# Designing a minibinder against a Marinobacterium phasin

The target was a phasin protein from an unclassified Marinobacterium, possibly a single domain of it.

Target sequence: MFQDMTKLFEQSVESFQELAKVQQEMLQRITNQQIEYTQQCIQATMNQANSLQGLKSPEEFIEAQKEYTQRLEAALKAAAEQNMKTVQNAQEEIQKIASQSMGGK

Starting binder sequence: SDFKIIAVRYVMAQLEFIFFIGIMNLTYILSVADDNGEDKLKDKIIEAMEKLDKEFEKAKKKLAELLDKLIDEDDDDDDDDN

Predicted starting complex, target first:
């Protein structure tokens, strides 16, 4: 009786530690993606700036801004897809840990 | 000529907006890491924000130099007739 409660407590602590590890890994991946996206945006903005000296008209600037915006949108979409995969993988690990905690296989 | 100056100012504003959003998002993640006691991740985020600040300041300086050149070219363009 008493030893059964001790084993349940120990299993709960191990499951909590596994959940904390999954969360830590998810946050690290989201952090890296945010850093990379911000650096990509800064670089794209500087590339746009380098083209400004060659502009002949305001219409050329408008077209350049359109292309620049499309590049930022594509980078944002790619970053969002990676973050969705990171969250989905974490959810799958949490479900696996919960199944193991309940004495499933 | 004036449109190039306006264009550079617009790109400078875009750079500031991008940096602000990036730092804001990292600050949010930092608060989550702090709430969870993840000290190693907190240090990593702080170091990344410092590196991004250095990149941002270099970019601002280059844009400011470009803007100064464009303003000087406009001021030196005295019309003869013109």
């Amino acid at each position: 009786m008493f030893q059964d409660m001790t084993k349940l407590f120990e299993q709960s602590v191990e499951s909590f530690q596994e959940l904390a590890k999954v969360q830590q890994e998810m946050l690290q991946r989201i952090t890296n993606q945010q850093i990379e996206y911000t650096q990509q945006c800064i670089q794209a903005t500087m590339n746009q700036a380098n083209s400004l000296q060659g502009l002949k008209s305001p219409e050329e600037f408008i077209e350049a801004q359109k292309e620049y915006t499309q590049r930022l949108e594509a980078a944002l979409k790619a970053a969002a897809e990676q973050n969705m995969k990171t969250v989905q993988n974490a959810q799958e690990e949490i479900q696996k840990i919960a199944s193991q905690s309940m004495g499933g296989k | 000529s004036d449109f190039k100056i306006i264009a550079v100012r617009y790109v400078m504003a875009q750079l500031e907006f991008i940096f602000f959003i990036g730092i804001m998002n990292l600050t949010y993640i930092l608060s989550v890491a702090d709430d969870n006691g993840e000290d190693k991740l907190k240090d990593k985020i702080i170091e990344a924000m410092e590196k991004l600040d250095k990149e941002f300041e270099k970019a601002k300086k280059k844009l400011a130099e470009l803007l100064d050149k464009l303003i000087d070219e406009d001021d030196d363009d005295d019309d003869d007739d013109n």

All structures and binding effects described here were computed, and none was measured.

## The binder's first helix

Candidate 1 changed binder Lys4 to Gln, Leu26 to Trp and Ala59 to Gly. On the target, Lys4 had hydrogen-bonded to the Gln53 backbone and touched Leu55, Leu26 had met Gln34 and Ile35, and Ala59 had met Met46. Predicted affinity fell sharply, so the starting design remained the reference, the best so far. Gln4 bonded to the target's Leu55 backbone instead, Trp26 lost Ile35 and Gly59 only grazed Met46, suggesting poorer nonpolar packing.

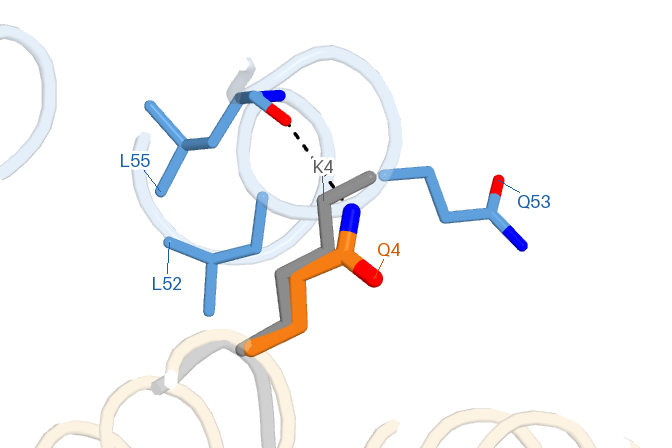
Binder Lys4 to Gln near target Leu52, Gln53 and Leu55, with the old side chain gray, the new one orange and target residues blue. In every panel, a dashed line is a polar contact in that particular model; a bond that most other predictions lack is treated as absent in the text.

Candidate 2 changed Val11 to Leu, Gln14 to Val and Asn25 to Arg. Val11 had touched target Ala49 and Leu52, Gln14 had touched Tyr68 and hydrogen-bonded to Gln65, and Asn25 had bonded to Gln34. The candidate was predicted to bind more tightly and became the reference. Leu11 additionally reached target Thr45, Gln48 and Tyr68, Val14 kept Tyr68 but gave up the bond, and Arg25 still bonded to Gln34. Fuller hydrophobic packing may have helped, though no edit was tested alone.

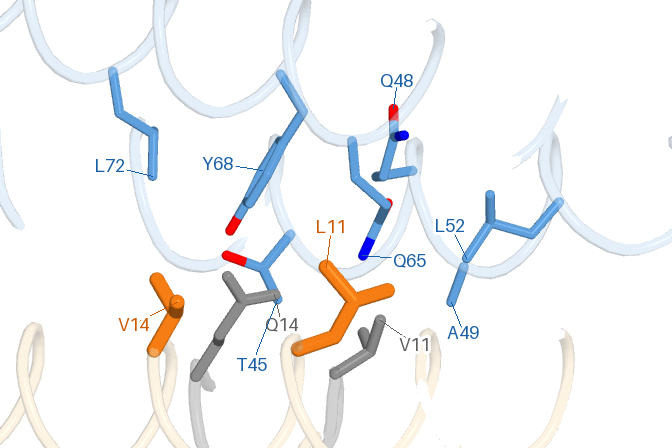
Binder Val11 to Leu and Gln14 to Val near target Ala49, Leu52, Gln65 and Tyr68.

Candidate 3 changed Ile18 to Lys, Ile29 to Tyr and, in the second helix, Leu66 to Met. These had respectively touched target Cys41, grazed Ile30 and Thr31, and touched Gln53. Predicted affinity rose, and all three edits were carried into the new reference. Lys18 kept target Cys41 and hydrogen-bonded to Tyr37, Tyr29 covered Leu27, Ile30, Thr31 and Gln34, and Met66 added Ala49. The longer side chains probably reached surface that the old ones had left uncovered.

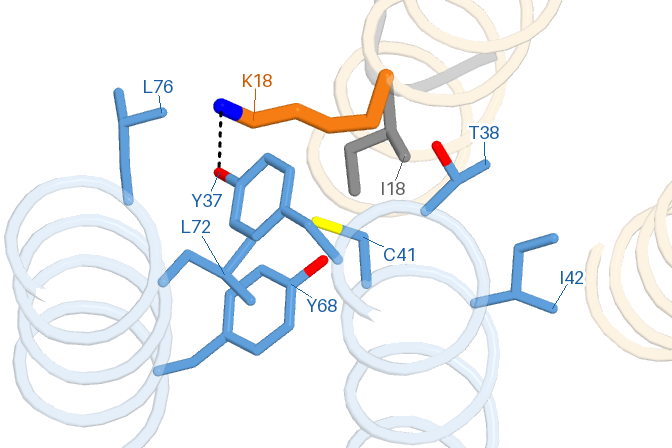
Binder Ile18 to Lys near target Tyr37, Cys41 and Ile42.

## The margins of the interface

Candidate 4 changed Val8 to Tyr, Val32 to Ile and Lys62 to Glu. Val8 had no stable partner, Val32 had touched target Leu27, and Lys62 had lain across Met46 and Ala49 while hydrogen-bonding to Asn50. This was a far poorer predicted binder. It could not be placed reliably on the target, so its contacts were unknown, but shortening Lys62 and reversing its charge was a plausible cause.

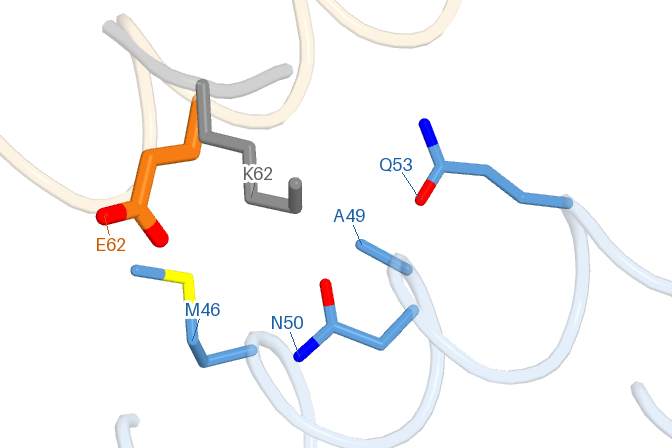
Binder Lys62 to Glu, overlaid on the reference pose near target Met46, Ala49 and Asn50.

Candidate 5 changed Asn36 to Leu, Asp43 to Lys and Asp77 to Glu. Asn36 had brushed target Leu27, and neither aspartate had a lasting contact. Predicted affinity was about the same, and the reference was kept. Leu36 met target Gln23 while the other two stayed unengaged, suggesting that these positions contributed little.

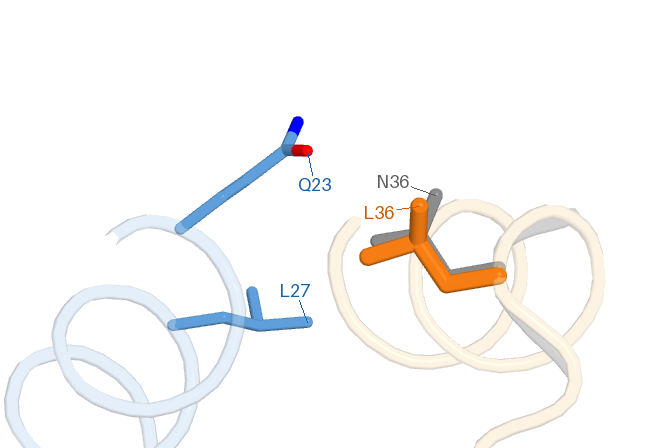
Binder Asn36 to Leu near target Gln23 and Leu27.

Candidate 6 changed Phe3 to Ala, Val8 to Tyr and Met24 to Arg. Only Phe3 had engaged the target, at Ser57, Pro58 and Phe61. Predicted binding hardly moved, and the edits were dropped. Ala3 retained only target Pro58 and Arg24 found no partner, but Tyr8 packed against Ala49 and Leu52 and bonded to the Ala49 backbone. That gain may have offset the lost phenyl ring.

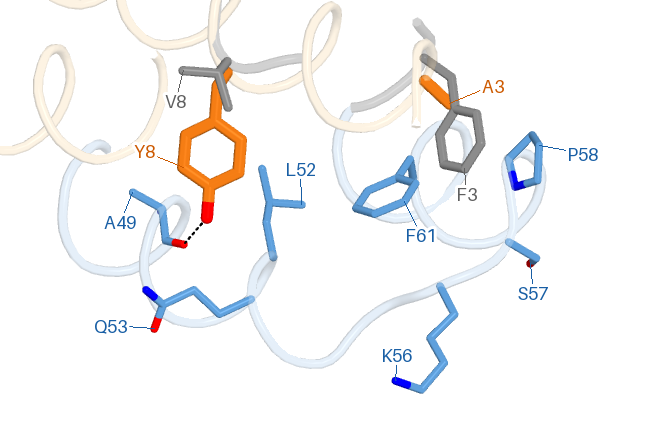
Binder Phe3 to Ala and Val8 to Tyr near target Ala49, Leu52, Pro58 and Phe61.

Candidate 7 changed Phe3 to Pro, Lys4 to Gln and Leu41 to Ala. Phe3 and Lys4 had both touched target Phe61, while Leu41, in the second helix, had rested on Leu27, Gln28 and Thr31. The edits were predicted to destabilize the complex greatly. The binder shifted, and none of the new residues held a contact, perhaps because both ends of the interface had been loosened at once.

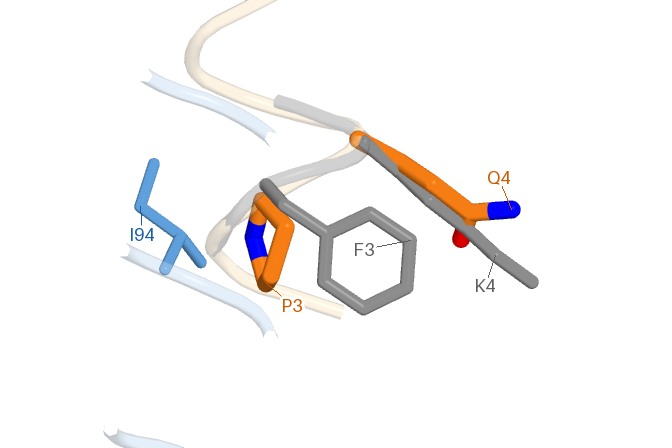
Binder Phe3 to Pro and Lys4 to Gln near target Ile94, with the earlier binder overlaid on the new pose.

## The central helical faces

Candidate 8 changed Ile45 to Val, Phe56 to Ser and Leu63 to Met. Ile45 had packed against target Thr31, Phe56 had grazed Ile42, and Leu63 had grazed Thr45 and Ala49. The candidate was predicted to bind more weakly. Met63 settled against both its target neighbors, but Val45 drew back from Thr31 and Ser56 only skimmed Ile42. Removing an aromatic ring might also have weakened the binder's own packing.

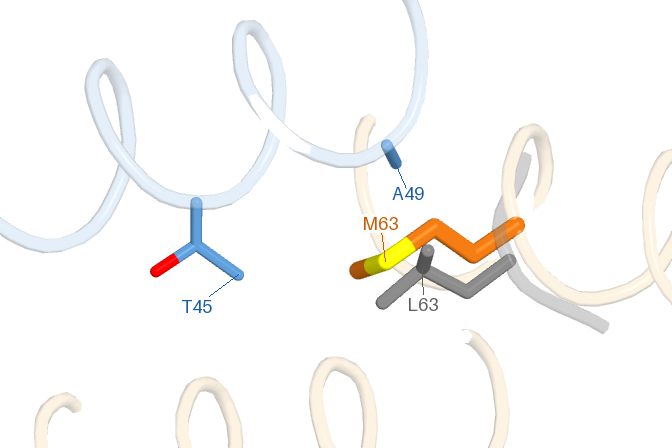
Binder Leu63 to Met near target Thr45 and Ala49.

Candidate 9 changed Leu11 to Ile, Ile45 to Leu and Leu52 to Phe. On the target, Leu11 had touched Gln48, Ala49, Leu52 and Tyr68, Ile45 had met Thr31, and the binder's own Leu52 had met Thr38 and Gln39. Predicted affinity fell steeply. Ile11 gained target Thr45 but lost Gln48 and Leu52, Leu45 kept Thr31, and Phe52 lost Gln39. All three remained hydrophobic, so shape probably mattered.

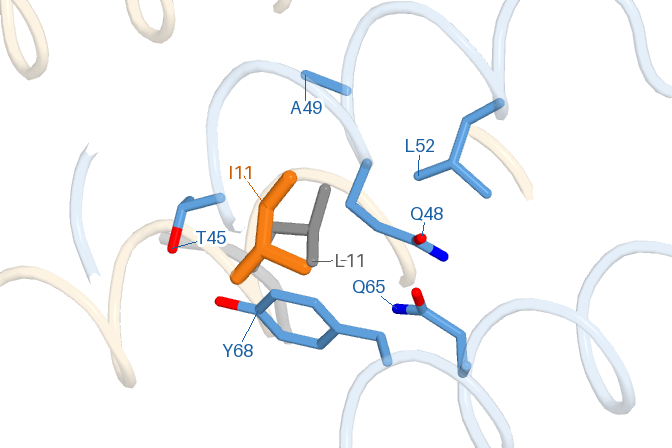
Binder Leu11 to Ile near target Thr45, Gln48, Ala49, Leu52 and Tyr68.

## The ends of the interface

Candidate 10 changed Phe3 to Ala, Val32 to Ile and Lys51 to Glu. Phe3 had covered target Ser57, Pro58 and Phe61, Val32 had touched Leu27, and Lys51 had brushed Gln39. The result was a poorer predicted binder. Ala3 lost target Ser57, Ile32 kept Leu27 and Glu51 made no lasting contact. Unlike in candidate 6, there was no Tyr8 that might compensate for the missing ring.

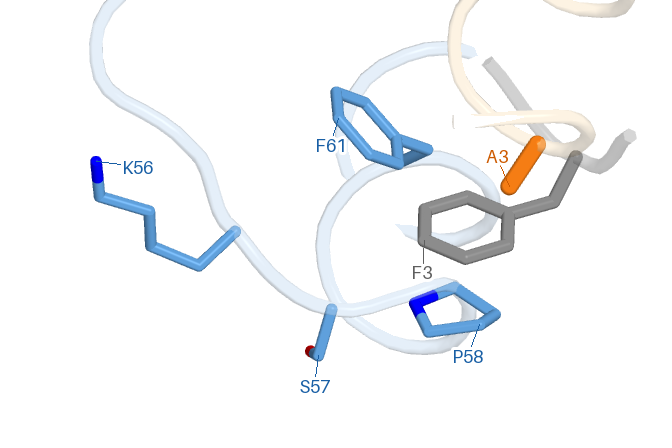
Binder Phe3 to Ala near target Ser57, Pro58 and Phe61.

Candidate 11 changed Phe3 to Val, Ala7 to Pro and Phe56 to Arg. Phe3 and Ala7 had shared target Phe61, Ala7 had also touched Gln65 and bonded to it through its backbone, and Phe56 had grazed Ile42. A large fall in affinity was predicted. No dependable binding arrangement emerged, possibly because proline, which lacks an amide hydrogen, disrupted the first helix.

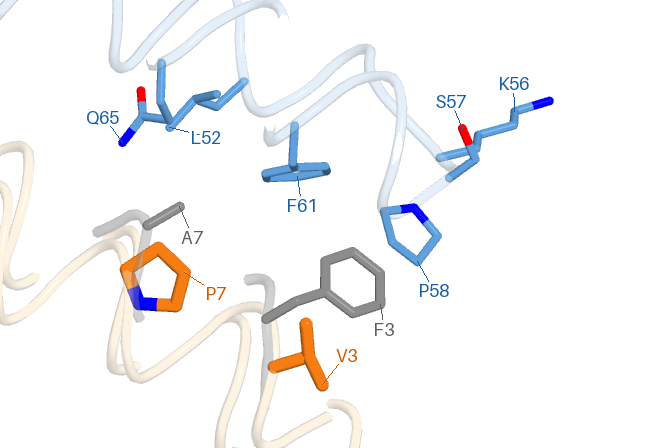
Binder Phe3 to Val and Ala7 to Pro, overlaid on the reference pose near target Pro58, Phe61 and Gln65.

Candidate 12 changed Lys4 to Trp, Ala7 to Thr and Arg25 to Tyr. Lys4 and Ala7 had touched target Phe61, while Ala7 and Arg25 had hydrogen-bonded to Gln65 and Gln34 respectively. These edits were predicted to destabilize the complex. Trp4 added target Leu52, but Thr7 and Tyr25 kept their packing without the bonds, and binder Phe3 left target Ser57 and Pro58. The added bulk apparently did not repay those losses.

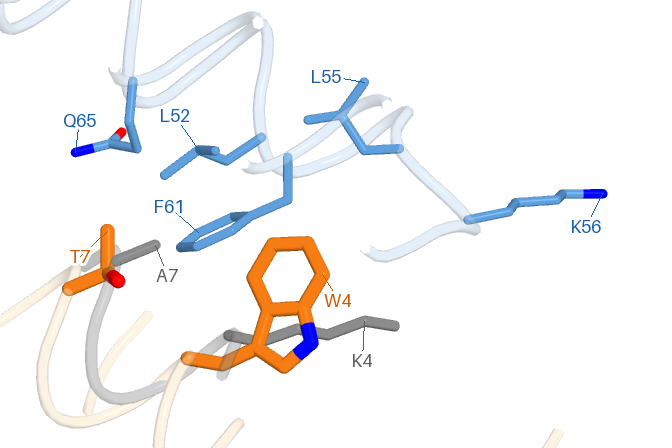
Binder Ala7 to Thr and Lys4 to Trp near target Leu52, Phe61 and Gln65.

## Packing along the target helices

Candidate 13 changed Leu11 to Lys, Leu26 to Val and Lys51 to His. Leu11 had sat among target Gln48, Ala49, Leu52 and Tyr68, Leu26 had met Gln34 and Ile35, and Lys51 had brushed Gln39. Much weaker binding was predicted. The complex could not be modelled with confidence, but a charge in the largely nonpolar site of position 11 would probably be costly.

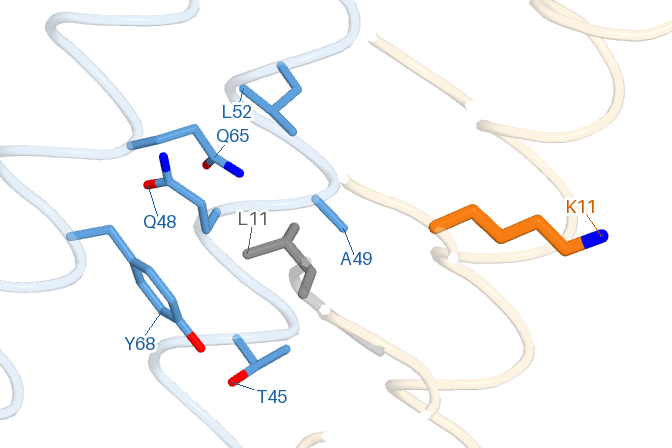
Binder Leu11 to Lys, overlaid on the reference pose near target Ala49, Leu52 and Tyr68.

Candidate 14 changed Leu15 to Phe, Leu41 to Ala and Lys62 to Pro. Leu15 had touched target Ile42 and Thr45, Leu41 had covered Leu27, Gln28 and Thr31, and Lys62 had spanned Met46, Ala49 and Asn50. Predicted affinity dropped heavily. Phe15 kept its partners, but Ala41 and Pro62 lost theirs, and binder Lys18 no longer bonded to target Tyr37. Proline may also have bent the second helix.

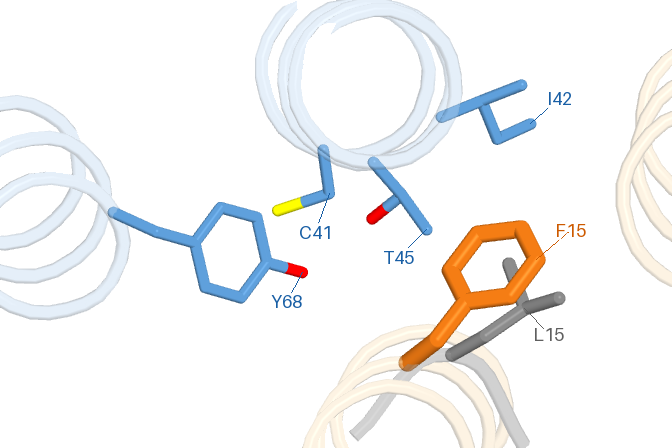
Binder Leu15 to Phe near target Cys41, Ile42, Thr45 and Tyr68.

Candidate 15 changed Phe3 to Ala, Glu38 to Leu and Lys58 to Glu. Phe3 had covered target Ser57, Pro58 and Phe61, Glu38 in the connecting loop had touched Gln24, and Lys58 had met Met46. It was a much poorer predicted binder. No trustworthy pose was found to explain this, although Ala3 had been tolerated in candidate 6, suggesting that the other edits contributed.

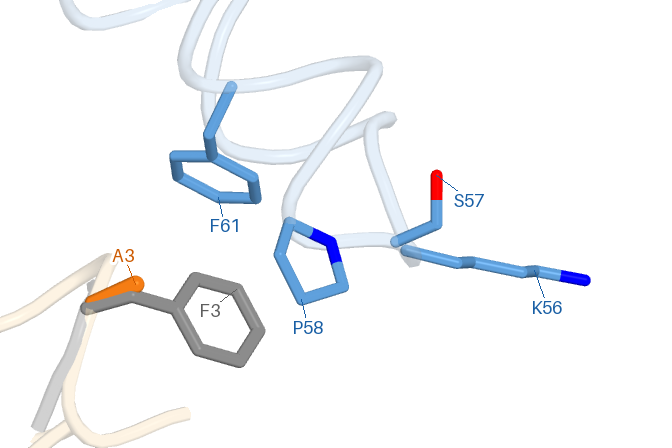
Binder Phe3 to Ala, overlaid on the reference pose near target Ser57, Pro58 and Phe61.

Candidate 16 changed Lys4 to Phe, Leu41 to Val and Lys62 to Ala. Lys4 had touched target Phe61, Leu41 had covered Leu27, Gln28 and Thr31, and Lys62 had spanned Met46, Ala49 and Asn50. Severe destabilization of the complex was predicted. Its geometry was uncertain, but the shorter residues at 41 and 62 may have been unable to reach the target.

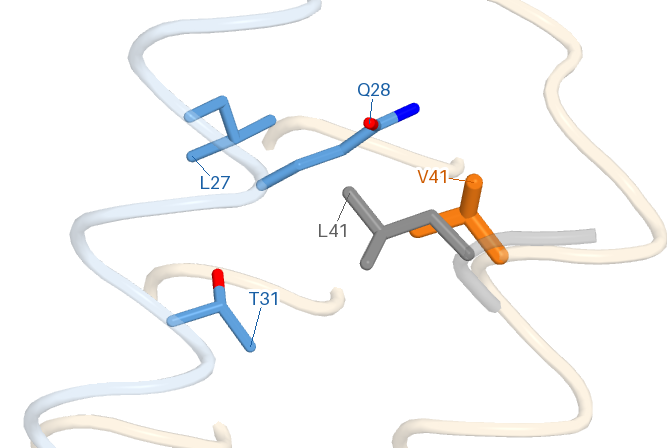
Binder Leu41 to Val, overlaid on the reference pose near target Leu27, Gln28 and Thr31.

Candidate 17 changed Ala7 to Gly, Leu11 to Ala and Leu63 to Ile. Ala7 had met target Phe61 and Gln65, Leu11 had filled the site beside Leu52 and Tyr68, and Leu63 had grazed Thr45 and Ala49. The candidate was predicted to bind far more weakly. It had no reliable placement, perhaps because trimming neighboring helical turns left a gap and glycine loosened the helix.

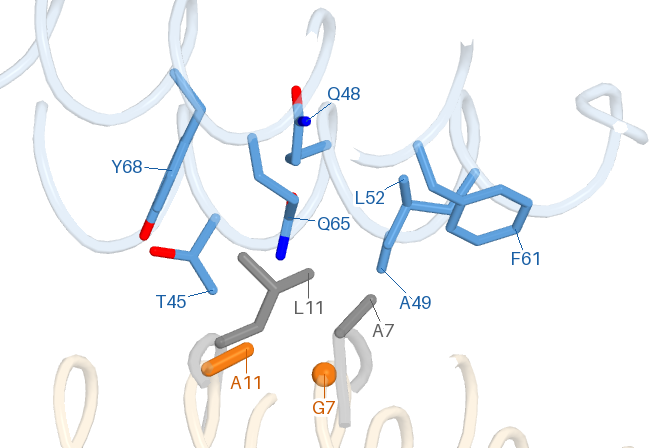
Binder Leu11 to Ala and Ala7 to Gly, overlaid on the reference pose near target Leu52, Phe61 and Tyr68.

Candidate 18 changed Val32 to Leu, Leu41 to His and Lys51 to Leu. Val32 had touched target Leu27, Leu41 had covered Leu27, Gln28 and Thr31, and Lys51 had brushed Gln39. Predicted affinity was essentially unchanged, and the reference stood. Leu32 kept its partner and Leu51 had none. His41 preserved the leucine's contacts and bonded to target Thr31, suggesting that this position needed reach more than strict hydrophobicity.

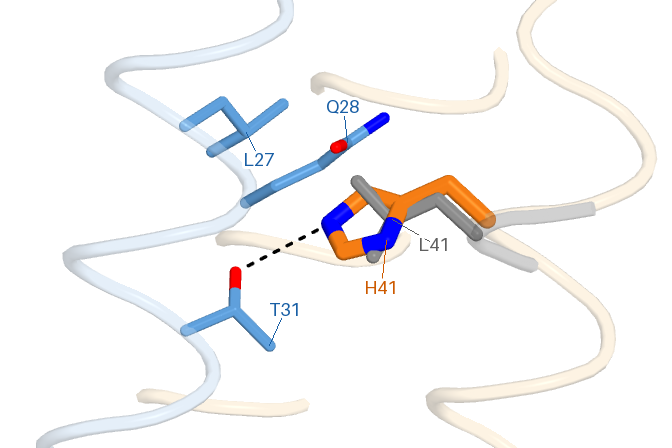
Binder Leu41 to His near target Leu27, Gln28 and Thr31.

## What the target favors

The best design overall was candidate 3, carrying Leu11, Val14, Lys18, Arg25, Tyr29 and Met66. It had a confidently modelled interface and was predicted to bind more tightly than the starting design.

Final binder sequence: SDFKIIAVRYLMAVLEFKFFIGIMRLTYYLSVADDNGEDKLKDKIIEAMEKLDKEFEKAKKKLAEMLDKLIDEDDDDDDDDN

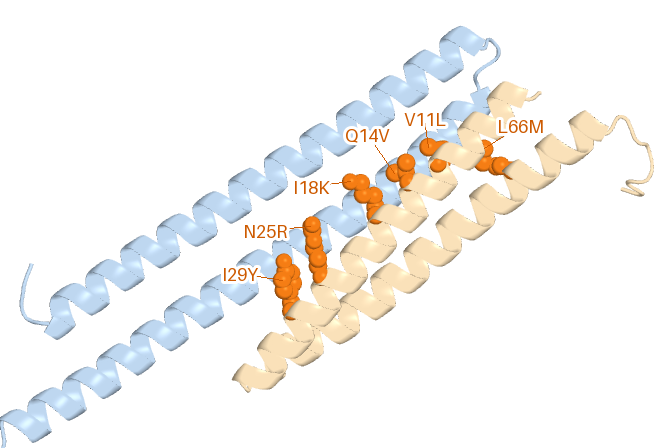
The final complex, with the target pale blue, the binder pale orange and side chains that differ from the start shown as orange spheres.

Because edits came in groups, preferences at single positions remain inferences. The predictions favor closely fitted nonpolar side chains along the binder's first helix: Ala7 against target Phe61, Leu11 between target Leu52 and Tyr68, Val14 on Tyr68, and leucines at 15 and 26 against target Ile42 and Ile35. They also favor the broad ring of Tyr29 over target Leu27 to Gln34, and long polar side chains that both pack and hydrogen-bond: Lys18 to target Tyr37, Arg25 to Gln34 and Lys62 to Asn50.

On the second helix, they favor a residue as large as leucine or histidine at 41, Ile45 against target Thr31, leucine at 52 against Thr38, and Met66 against Ala49 and Gln53. Binder positions 24, 36, 43 and 77 appeared tolerant, and Phe3 seemed dispensable only alongside Tyr8. The predictions argue against replacing Ala7, Leu11 or Lys62 with any of the residues tried, shrinking position 41, and putting proline or glycine in the contacting helices.